Nanobody design against UmuD

The target is the SOS mutagenesis and error-prone repair protein UmuD from Halobacteriovoraceae, possibly a single domain of it.

Target sequence: MNIIQVFKPKFNEQQKGLPLYCGELSCGLFGISDDFVESYLSLDELFMRNRESTFFVRASGDSMLPEIKNGDILIVDRSYKVLDQSIVAVFHNGNPLCKKFLQRENHILLRSLNKKYSDIQICDDDELQVFGVVIGVARDFRK

Starting nanobody, numbered sequentially like the target: EVQLVESGGGVVQPGGSLRLSCVASRITRSAGLMAWYRQTPGNQRDWLATILAEDFTFYADSVKGRFTVSRDNAKNTVYLQMNSLRPEDTALYYCRDVNREYWGQGTLVTVSS

Modelled complex:
């Protein structure tokens, strides 16, 4: 999956966030009120451990299907340690990619979640630089 | 269409410096991932440096500490400052608009002893 745009988040520290309602919303349920508010939430507070380390990136392609779709906004944090199974944004020989990071005894693999795509084994001659760990996805369903 | 024009190449002695420029001929709407590569005859292009829209930079190990990538968004220009040049830096240098897969024609750098 290619990364086609990178954004630095814009923060407004004075915003309160939006209500987080208790329980699950079910189809056909109407009349949700403030009486059901569990707390207040900003997506910034939910995902951002450190504003300076957080970036938004736009994903392109289908190699991380079904979990990440073309046009998704990935929330990337550079402060997280990369672990086995982490979803990462990387530069591989200058190409910005989103892949699953697989640590093996003697090598690193970059794996697409879409099984139609082959693993990339990182060789000694490769330039691999981890941009950061993907910690979340935002998807806009509107046209 | 975006067209990329590299300039600033030339002949320099080892230990010298050069500054390459890459001018986009049209304003792009993308904050744009811009990168520098180089190529020697018979070899694939090697990645050197990438700059993100917010002046966030990444470097190949072979040039880290010697090369600096920067940009001037008002001029649609990306720069590569090359210091402490070595004979192995002799190559044709390209800039790339990574998202659009467009390459310039390159500028030749020769480091001769």
């Amino acid at each position: 999956m290619n990364i086609i745009q990178v954004f630095k988040p814009k923060f407004n520290e004075q915003q309160k966030g939006l209500p987080l309602y208790c329980g699950e919303l079910s189809c056909g349920l109407f009349g949700i009120s403030d009486d059901f508010v569990e707390s207040y939430l900003s997506l910034d507070e939910l995902f951002m451990r450190n504003r300076e380390s957080t970036f938004f990136v736009r994903a392109s392609g289908d190699s991380m299907l079904p979990e990440i779709k073309n046009g998704d906004i990935l929330i990337v944090d550079r402060s997280y340690k990369v672990l086995d199974q982490s979803i990462v944004a990387v530069f591989h020989n200058g190409n910005p990619l989103c892949k699953k990071f697989l640590q093996r005894e003697n090598h690193i693999l970059l794996r697409s979640l879409n099984k139609k795509y082959s693993d990339i084994q990182i060789c000694d001659d490769d330039e691999l630089q981890v941009f950061g760990v993907v910690i979340g996805v935002a998807r806009d369903f509107r046209k | 269409e975006v067209q990329l024009v590299e300039s600033g190449g030339g002949v320099v002695q080892p230990g010298g410096s050069l500054r390459l420029s890459c001018v986009a001929s049209r304003i792009t709407r993308s904050a744009g991932l811009m990168a520098w590569y180089r190529q020697t005859p018979g070899n694939q292009r090697d990645w050197l440096a990438t700059i993100l829209a917010e002046d966030f930079t990444f470097y190949a190990d072979s040039v880290k500490g010697r090369f600096t990538v920067s940009r001037d968004n008002a001029k649609n220009t990306v720069y590569l400052q090359m210091n402490s040049l070595r004979p192995e830096d002799t190559a044709l240098y390209y800039c790339r608009d990574v998202n659009r897969e467009y390459w310039g024609q390159g500028t030749l750098v020769t480091v001769s002893s």

All structures and outcomes here come from computer prediction, not from laboratory measurement.

1. Ser30 and Ala31, in the binder's CDR1, make no lasting contact with the target. What effect does S30D/A31N have on binding? Predicted binding improves, and this mutant becomes the incumbent, the design that further edits build on. Asn31 rests against the target's Gln5, while Asp30 stays free. The added contact may help, but neither edit is tested alone.

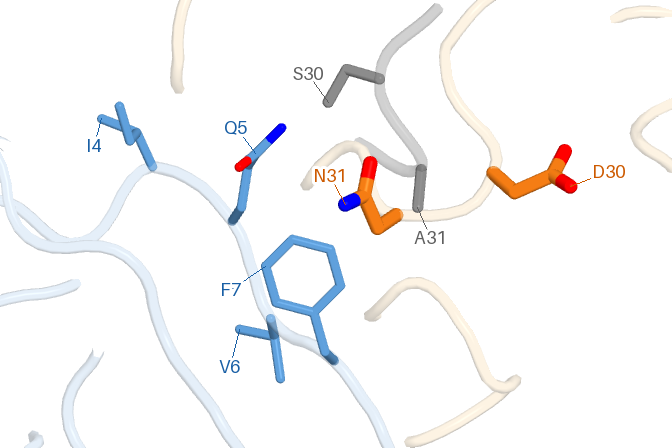
S30D/A31N beside target residues Ile4 to Phe7, with old side chains gray, new ones orange and the target blue. Throughout, dashed lines are the polar contacts of just the one model drawn; the description keeps to bonds found in a majority of the models.

2. The binder's Leu33 (CDR1) lies against target Pro96, and its Arg96 (CDR3) hydrogen-bonds to target Asn95. Which binds more strongly, L33A/R96N or the incumbent? The incumbent, by prediction. The mutant cannot be placed reliably on the target, so its contacts are unknown. Both side chains are shorter and may fall short of their partners.

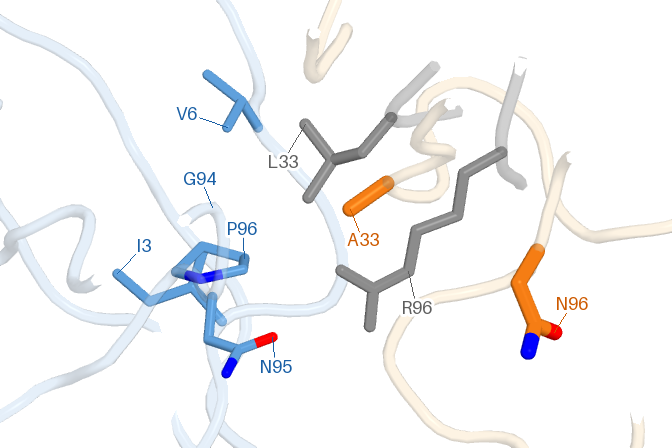
L33A/R96N with target Val6, Asn95 and Pro96.

3. Phe58, in the binder's CDR2, touches the target's Arg78, Phe91 and Phe131. Does F58L outperform the incumbent? No, they are predicted to perform alike, and the incumbent stays. Leu58 retains only Phe91, suggesting that a hydrophobic contact there can suffice without an aromatic ring.

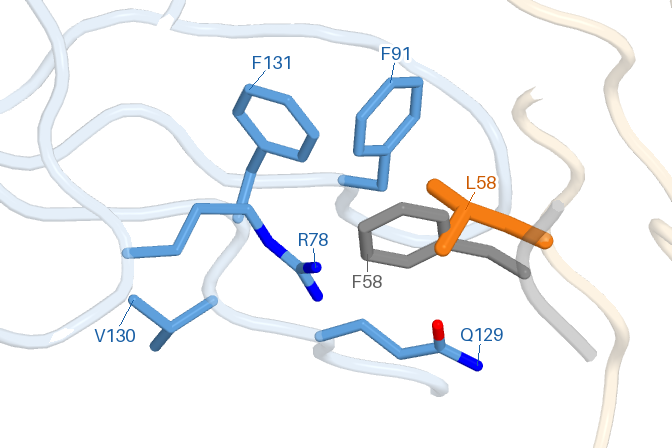
F58L with target Arg78, Phe91 and Phe131.

4. Besides Leu33 and Phe58, the binder uses Glu54 (CDR2) to touch target Lys8 and Asn99 (CDR3) to touch target Ile4. How does L33V/E54K/F58L/N99V affect binding? Predicted binding suffers, so the edits are dropped. Val33 only grazes Pro96, and Lys54 leaves Lys8, perhaps repelled by its like charge. Leu58 meets target Phe91 and Gln129, and Val99 retains Ile4. Since F58L alone is neutral, the cost probably lies among the other edits.

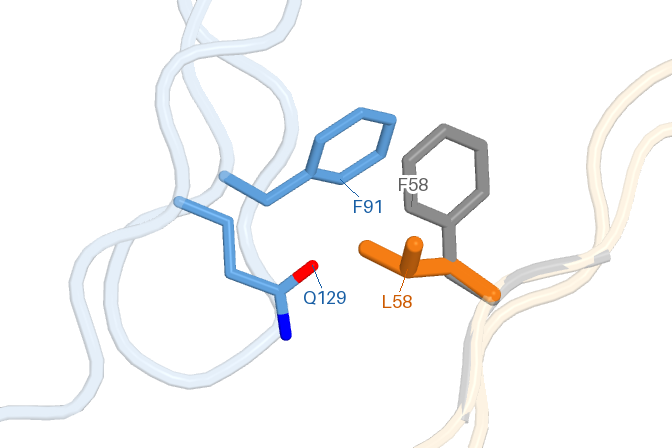
F58L with target Phe91 and Gln129, the old binder laid onto the new pose.

5. The binder's Arg96 supplies the hydrogen bond to target Asn95. How does R96Y rank against the incumbent? The incumbent is predicted to bind more strongly and is kept. No dependable bound arrangement emerges for the mutant. Arginine's long, flexible hydrogen-bond donor plausibly reaches Asn95 in a way that a rigid tyrosine ring cannot.

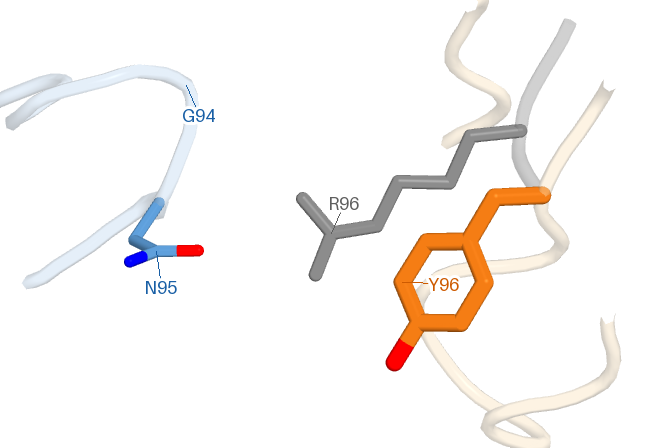
R96Y with target Gly94 and Asn95.

6. In the binder, Gly32 is free of the target, Leu33 touches Pro96, and CDR2's Leu52 meets Val6, Phe91 and Phe131, while Ala53 brushes Val6. Does G32N/L33I/L52V/A53V beat the incumbent? Yes, it is predicted to, and it takes over. Ile33 touches both Val6 and Pro96, and Val52 retains Val6 and Phe91. Asn32 stays free, and Val53 still only brushes Val6. Beta-branched side chains may fit this hydrophobic patch more snugly, though no individual edit can take the credit.

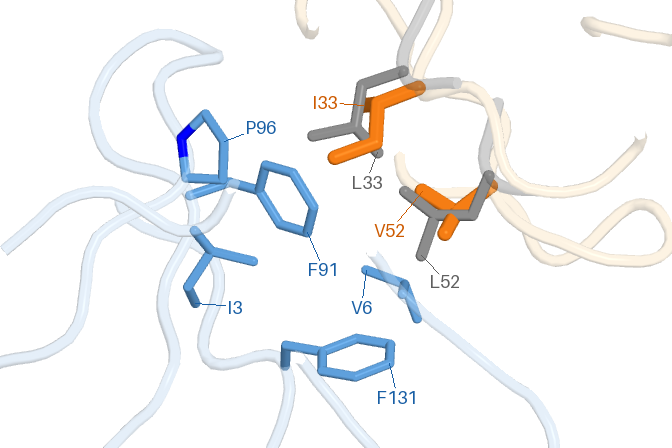
L33I and L52V with target Val6, Phe91, Pro96 and Phe131.

7. Phe56, in the binder's CDR2, leans on target Phe55 and Arg78. What does F56W do to binding? Binding is predicted to weaken, and the edit is discarded. Trp56 touches the same residues, so the contacts do not explain the loss. Its larger ring may simply fit less comfortably.

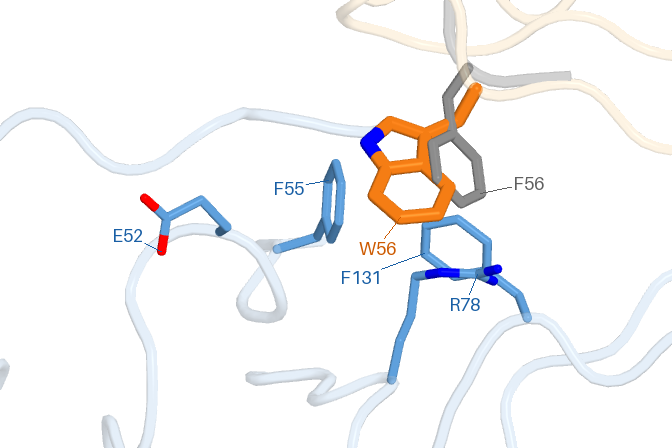
F56W with target Phe55, Arg78 and Phe131.

8. The binder's Ile33 covers target Val6 and Pro96, Val53 skims Val6, Phe58 meets Phe91, Gln129 and Phe131, and Arg96 bonds to Asn95. Which is stronger, I33M/V53E/F58A/R96W or the incumbent? The incumbent holds, by a wide predicted margin. The mutant's position on the target is too uncertain to read. Removing most of side chain 58, adding charge near Val6 and replacing the arginine could all contribute.

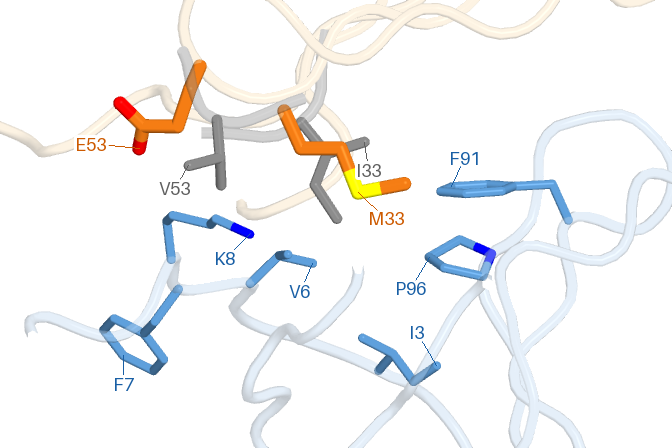
I33M and V53E with target Val6, Lys8 and Pro96, the mutant laid onto the earlier design's pose.

9. The binder's Phe56 touches target Phe55 and Arg78, Phe58 touches Phe91, Gln129 and Phe131, Arg96 bonds to Asn95, and Val98 (CDR3) touches Pro96. Does F56H/F58Y/R96K/V98I outperform the incumbent? No, it underperforms in the prediction and is set aside. His56 retains Phe55 and hydrogen-bonds to Arg78, and Tyr58 and Ile98 keep their partners, but Lys96 loses Asn95. Elsewhere, binder Tyr37 loses its bond to target Asn93's backbone and Val52 leaves Val6. These losses apparently outweigh the gains, which include a backbone bond from binder Asn31 to Val6.

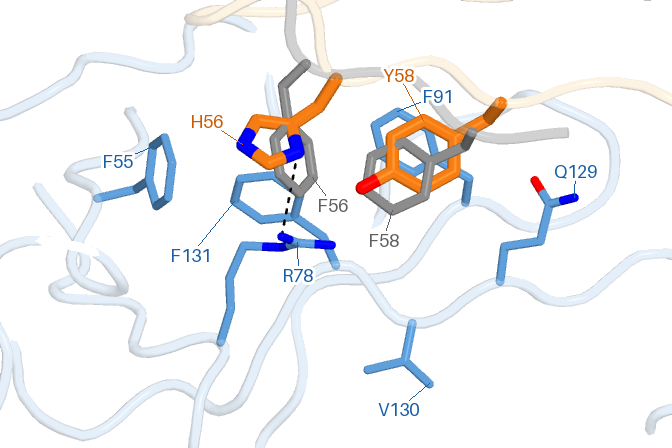
F56H and F58Y with target Phe55, Arg78, Phe91 and Phe131.

10. The binder's Phe56 still sits against target Phe55 and Arg78. What is the effect of F56G? Predicted binding declines, leaving the incumbent in place. Gly56 loses both partners, and a contact gained between binder Asn31 and target Gln5 does not compensate. The site seems to need a side chain to fill it.

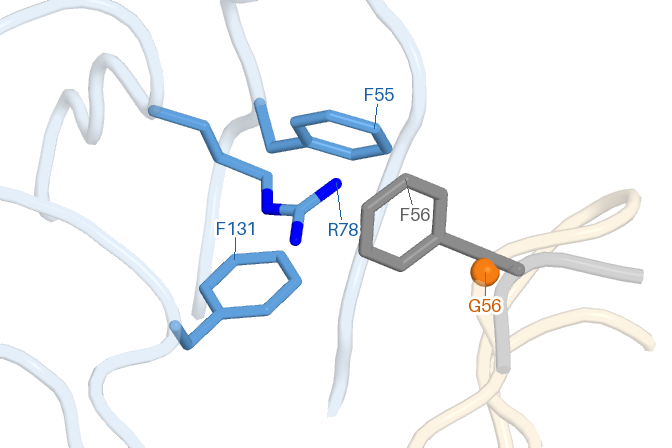
F56G with target Phe55, Arg78 and Phe131.

11. The binder's Ile33 rests on target Val6 and Pro96, and Phe58 on Phe91, Gln129 and Phe131. Where does I33Y/F58I rank against the incumbent? Far below it in predicted binding, so both edits go. Tyr33 adds target Ile3, Ile4 and Phe91 to its partners, while Ile58 loses Phe131. More contact need not mean a better fit: the tyrosine may crowd the interface, though F58I could share the blame.

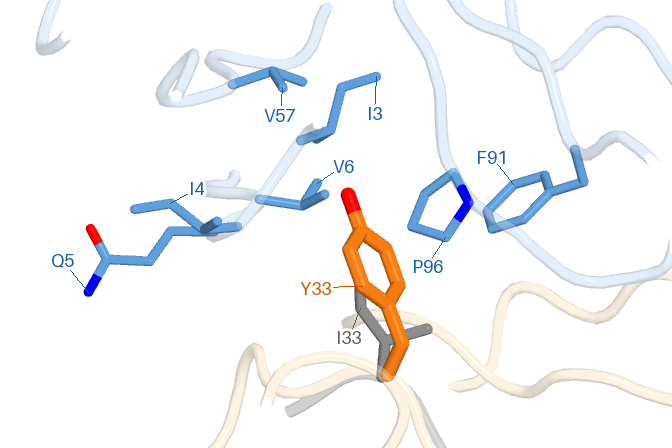
I33Y with target Ile3, Ile4, Val6, Phe91 and Pro96.

12. The binder's Ile33 and Phe58 hold those same contacts, the backbone of Tyr59 (CDR2) hydrogen-bonds to target Gln129, and Asn99 bonds to target Ile4's backbone. Does I33W/F58I/Y59N/N99Y surpass the incumbent? No, it is predicted to be much weaker and is not kept. Trp33 spreads onto target Ile3 and Phe91, and Ile58 again loses Phe131. Asn59 disengages, while Tyr99 lies against target Ile4 and Gln5 without the hydrogen bond. Crowding and lost bonds are both plausible causes.

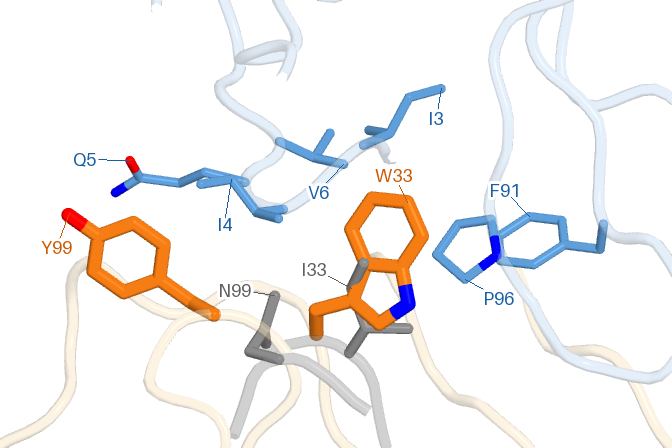
I33W and N99Y with target Ile3, Ile4, Gln5, Val6 and Pro96.

13. The binder's Glu54 now has no regular partner, while Ile33 touches target Val6 and Pro96, Phe58 touches Phe91, Gln129 and Phe131, and Tyr59 bonds to Gln129. How does I33L/E54F/F58Y/Y59P change binding? Binding is expected to suffer, and the incumbent remains. Leu33 keeps its partners, Phe54 reaches target Lys8, and Tyr58 hydrogen-bonds to Arg78. Pro59 loses the bond to Gln129, although binder Asp61 gains one. Proline lacks a backbone NH and constrains the chain, making it a suspect, but it is not tested alone.

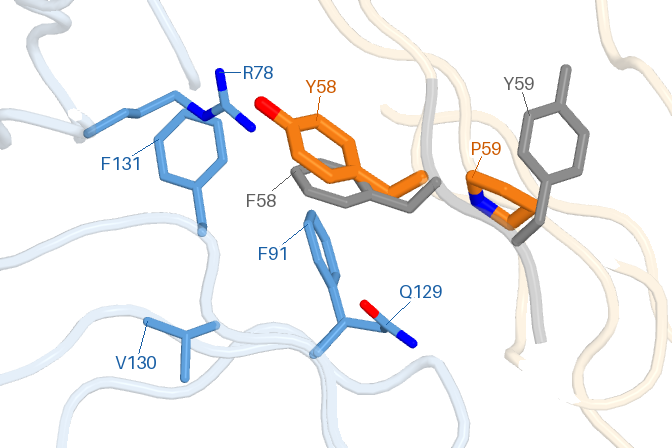
F58Y and Y59P with target Arg78, Phe91, Gln129 and Phe131.

14. The binder's Phe56 contacts target Phe55 and Arg78. Which binds more strongly, F56I or the incumbent? The mutant appears far stronger in the prediction and becomes the incumbent. Ile56 keeps both partners and adds target Phe131. A compact, branched hydrophobe probably nestles among these residues better than a flat ring, while filling space that glycine leaves empty.

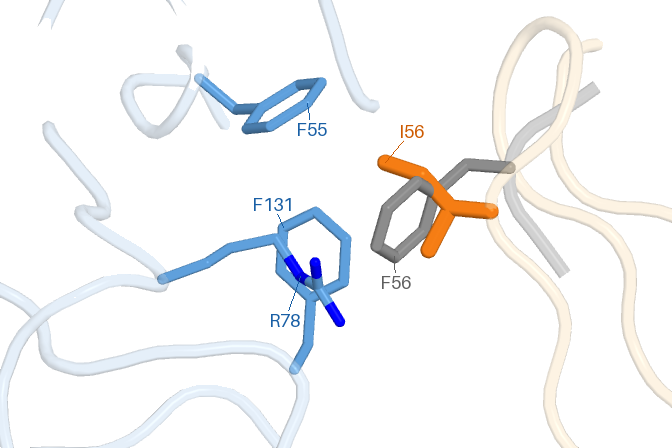
F56I with target Phe55, Arg78 and Phe131.

15. The binder's Val52 touches target Val6, Phe91 and Phe131, Ile56 touches Phe55, Arg78 and Phe131, Phe58 touches Phe91, Gln129 and Phe131, and Asn99 bonds to Ile4. Does V52Y/I56V/F58I/N99W outperform the incumbent? No, its predicted binding is far poorer, and it is rejected. No trustworthy complex emerges. Enlarging 52 and 99 while trimming 56 and 58 may spoil the fit in several places.

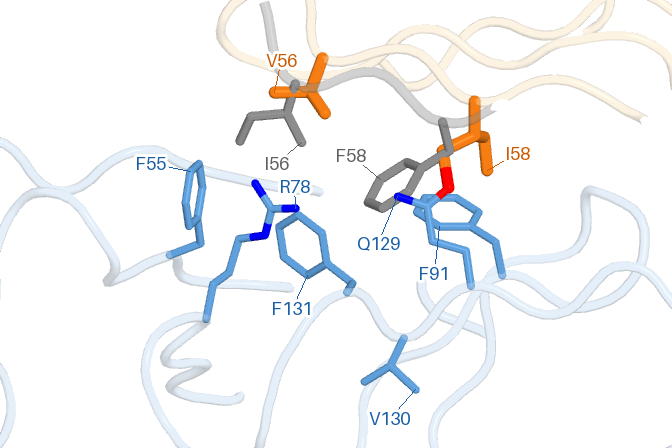
I56V and F58I with target Phe55, Arg78, Phe91 and Phe131.

16. The binder's Ile56 sits among target Phe55, Arg78 and Phe131, and Tyr59's backbone bonds to Gln129. What effect does I56S/Y59F have? Predicted binding drops sharply, so the incumbent stands. Ser56 only skims Phe55 and Arg78, while Phe59 preserves the bond. Binder Ile33 loses Phe91 and Val52 loses Phe131, despite new contacts along target Val6 to Lys8. The small, polar serine is the likelier cause, though it is not isolated.

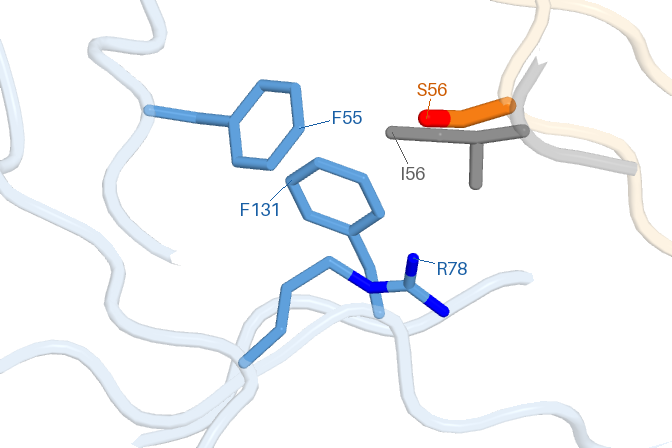
I56S with target Phe55, Arg78 and Phe131.

The best design overall carries S30D/A31N/G32N/L33I/L52V/A53V/F56I, from mutants 1, 6 and 14. It has a confidently modelled interface and is predicted to bind far better than the starting nanobody.

Final sequence: EVQLVESGGGVVQPGGSLRLSCVASRITRDNNIMAWYRQTPGNQRDWLATIVVEDITFYADSVKGRFTVSRDNAKNTVYLQMNSLRPEDTALYYCRDVNREYWGQGTLVTVSS

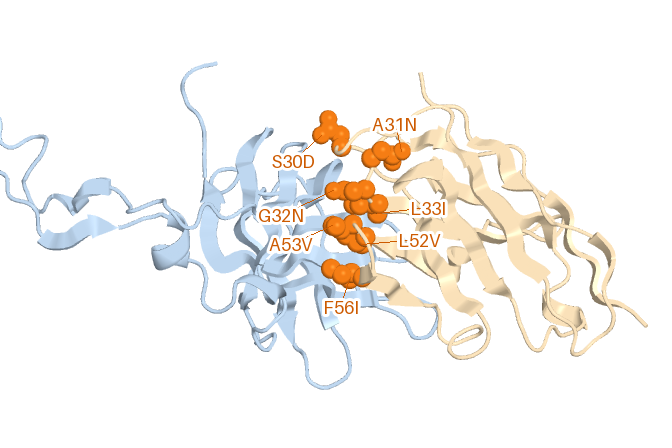
The final complex, with the target pale blue, the binder pale orange and side chains that differ from the start as orange spheres.

Against this target, the predictions favor medium-sized, branched hydrophobes over the surface formed by its Val6, Phe55, Phe91 and Phe131. Isoleucine at binder position 56 has the clearest support, while Ile33 and Val52 succeed as part of a group. Position 58 accepts phenylalanine or, in the background tested, leucine.

Around this core, the predictions favor keeping the binder's hydrogen bonds: Arg96 to target Asn95, Tyr37 to Asn93, the Tyr59 backbone to Gln129, and Asn99 to Ile4. In the final model, binder Asp30 and Asn32 also bond to target Gln5 and Val6, respectively. The predictions disfavor tryptophan or glycine at 56 and tyrosine at 96. On weaker evidence from combined edits, they also argue against large aromatics at 33, serine at 56, isoleucine at 58 and other replacements for Arg96.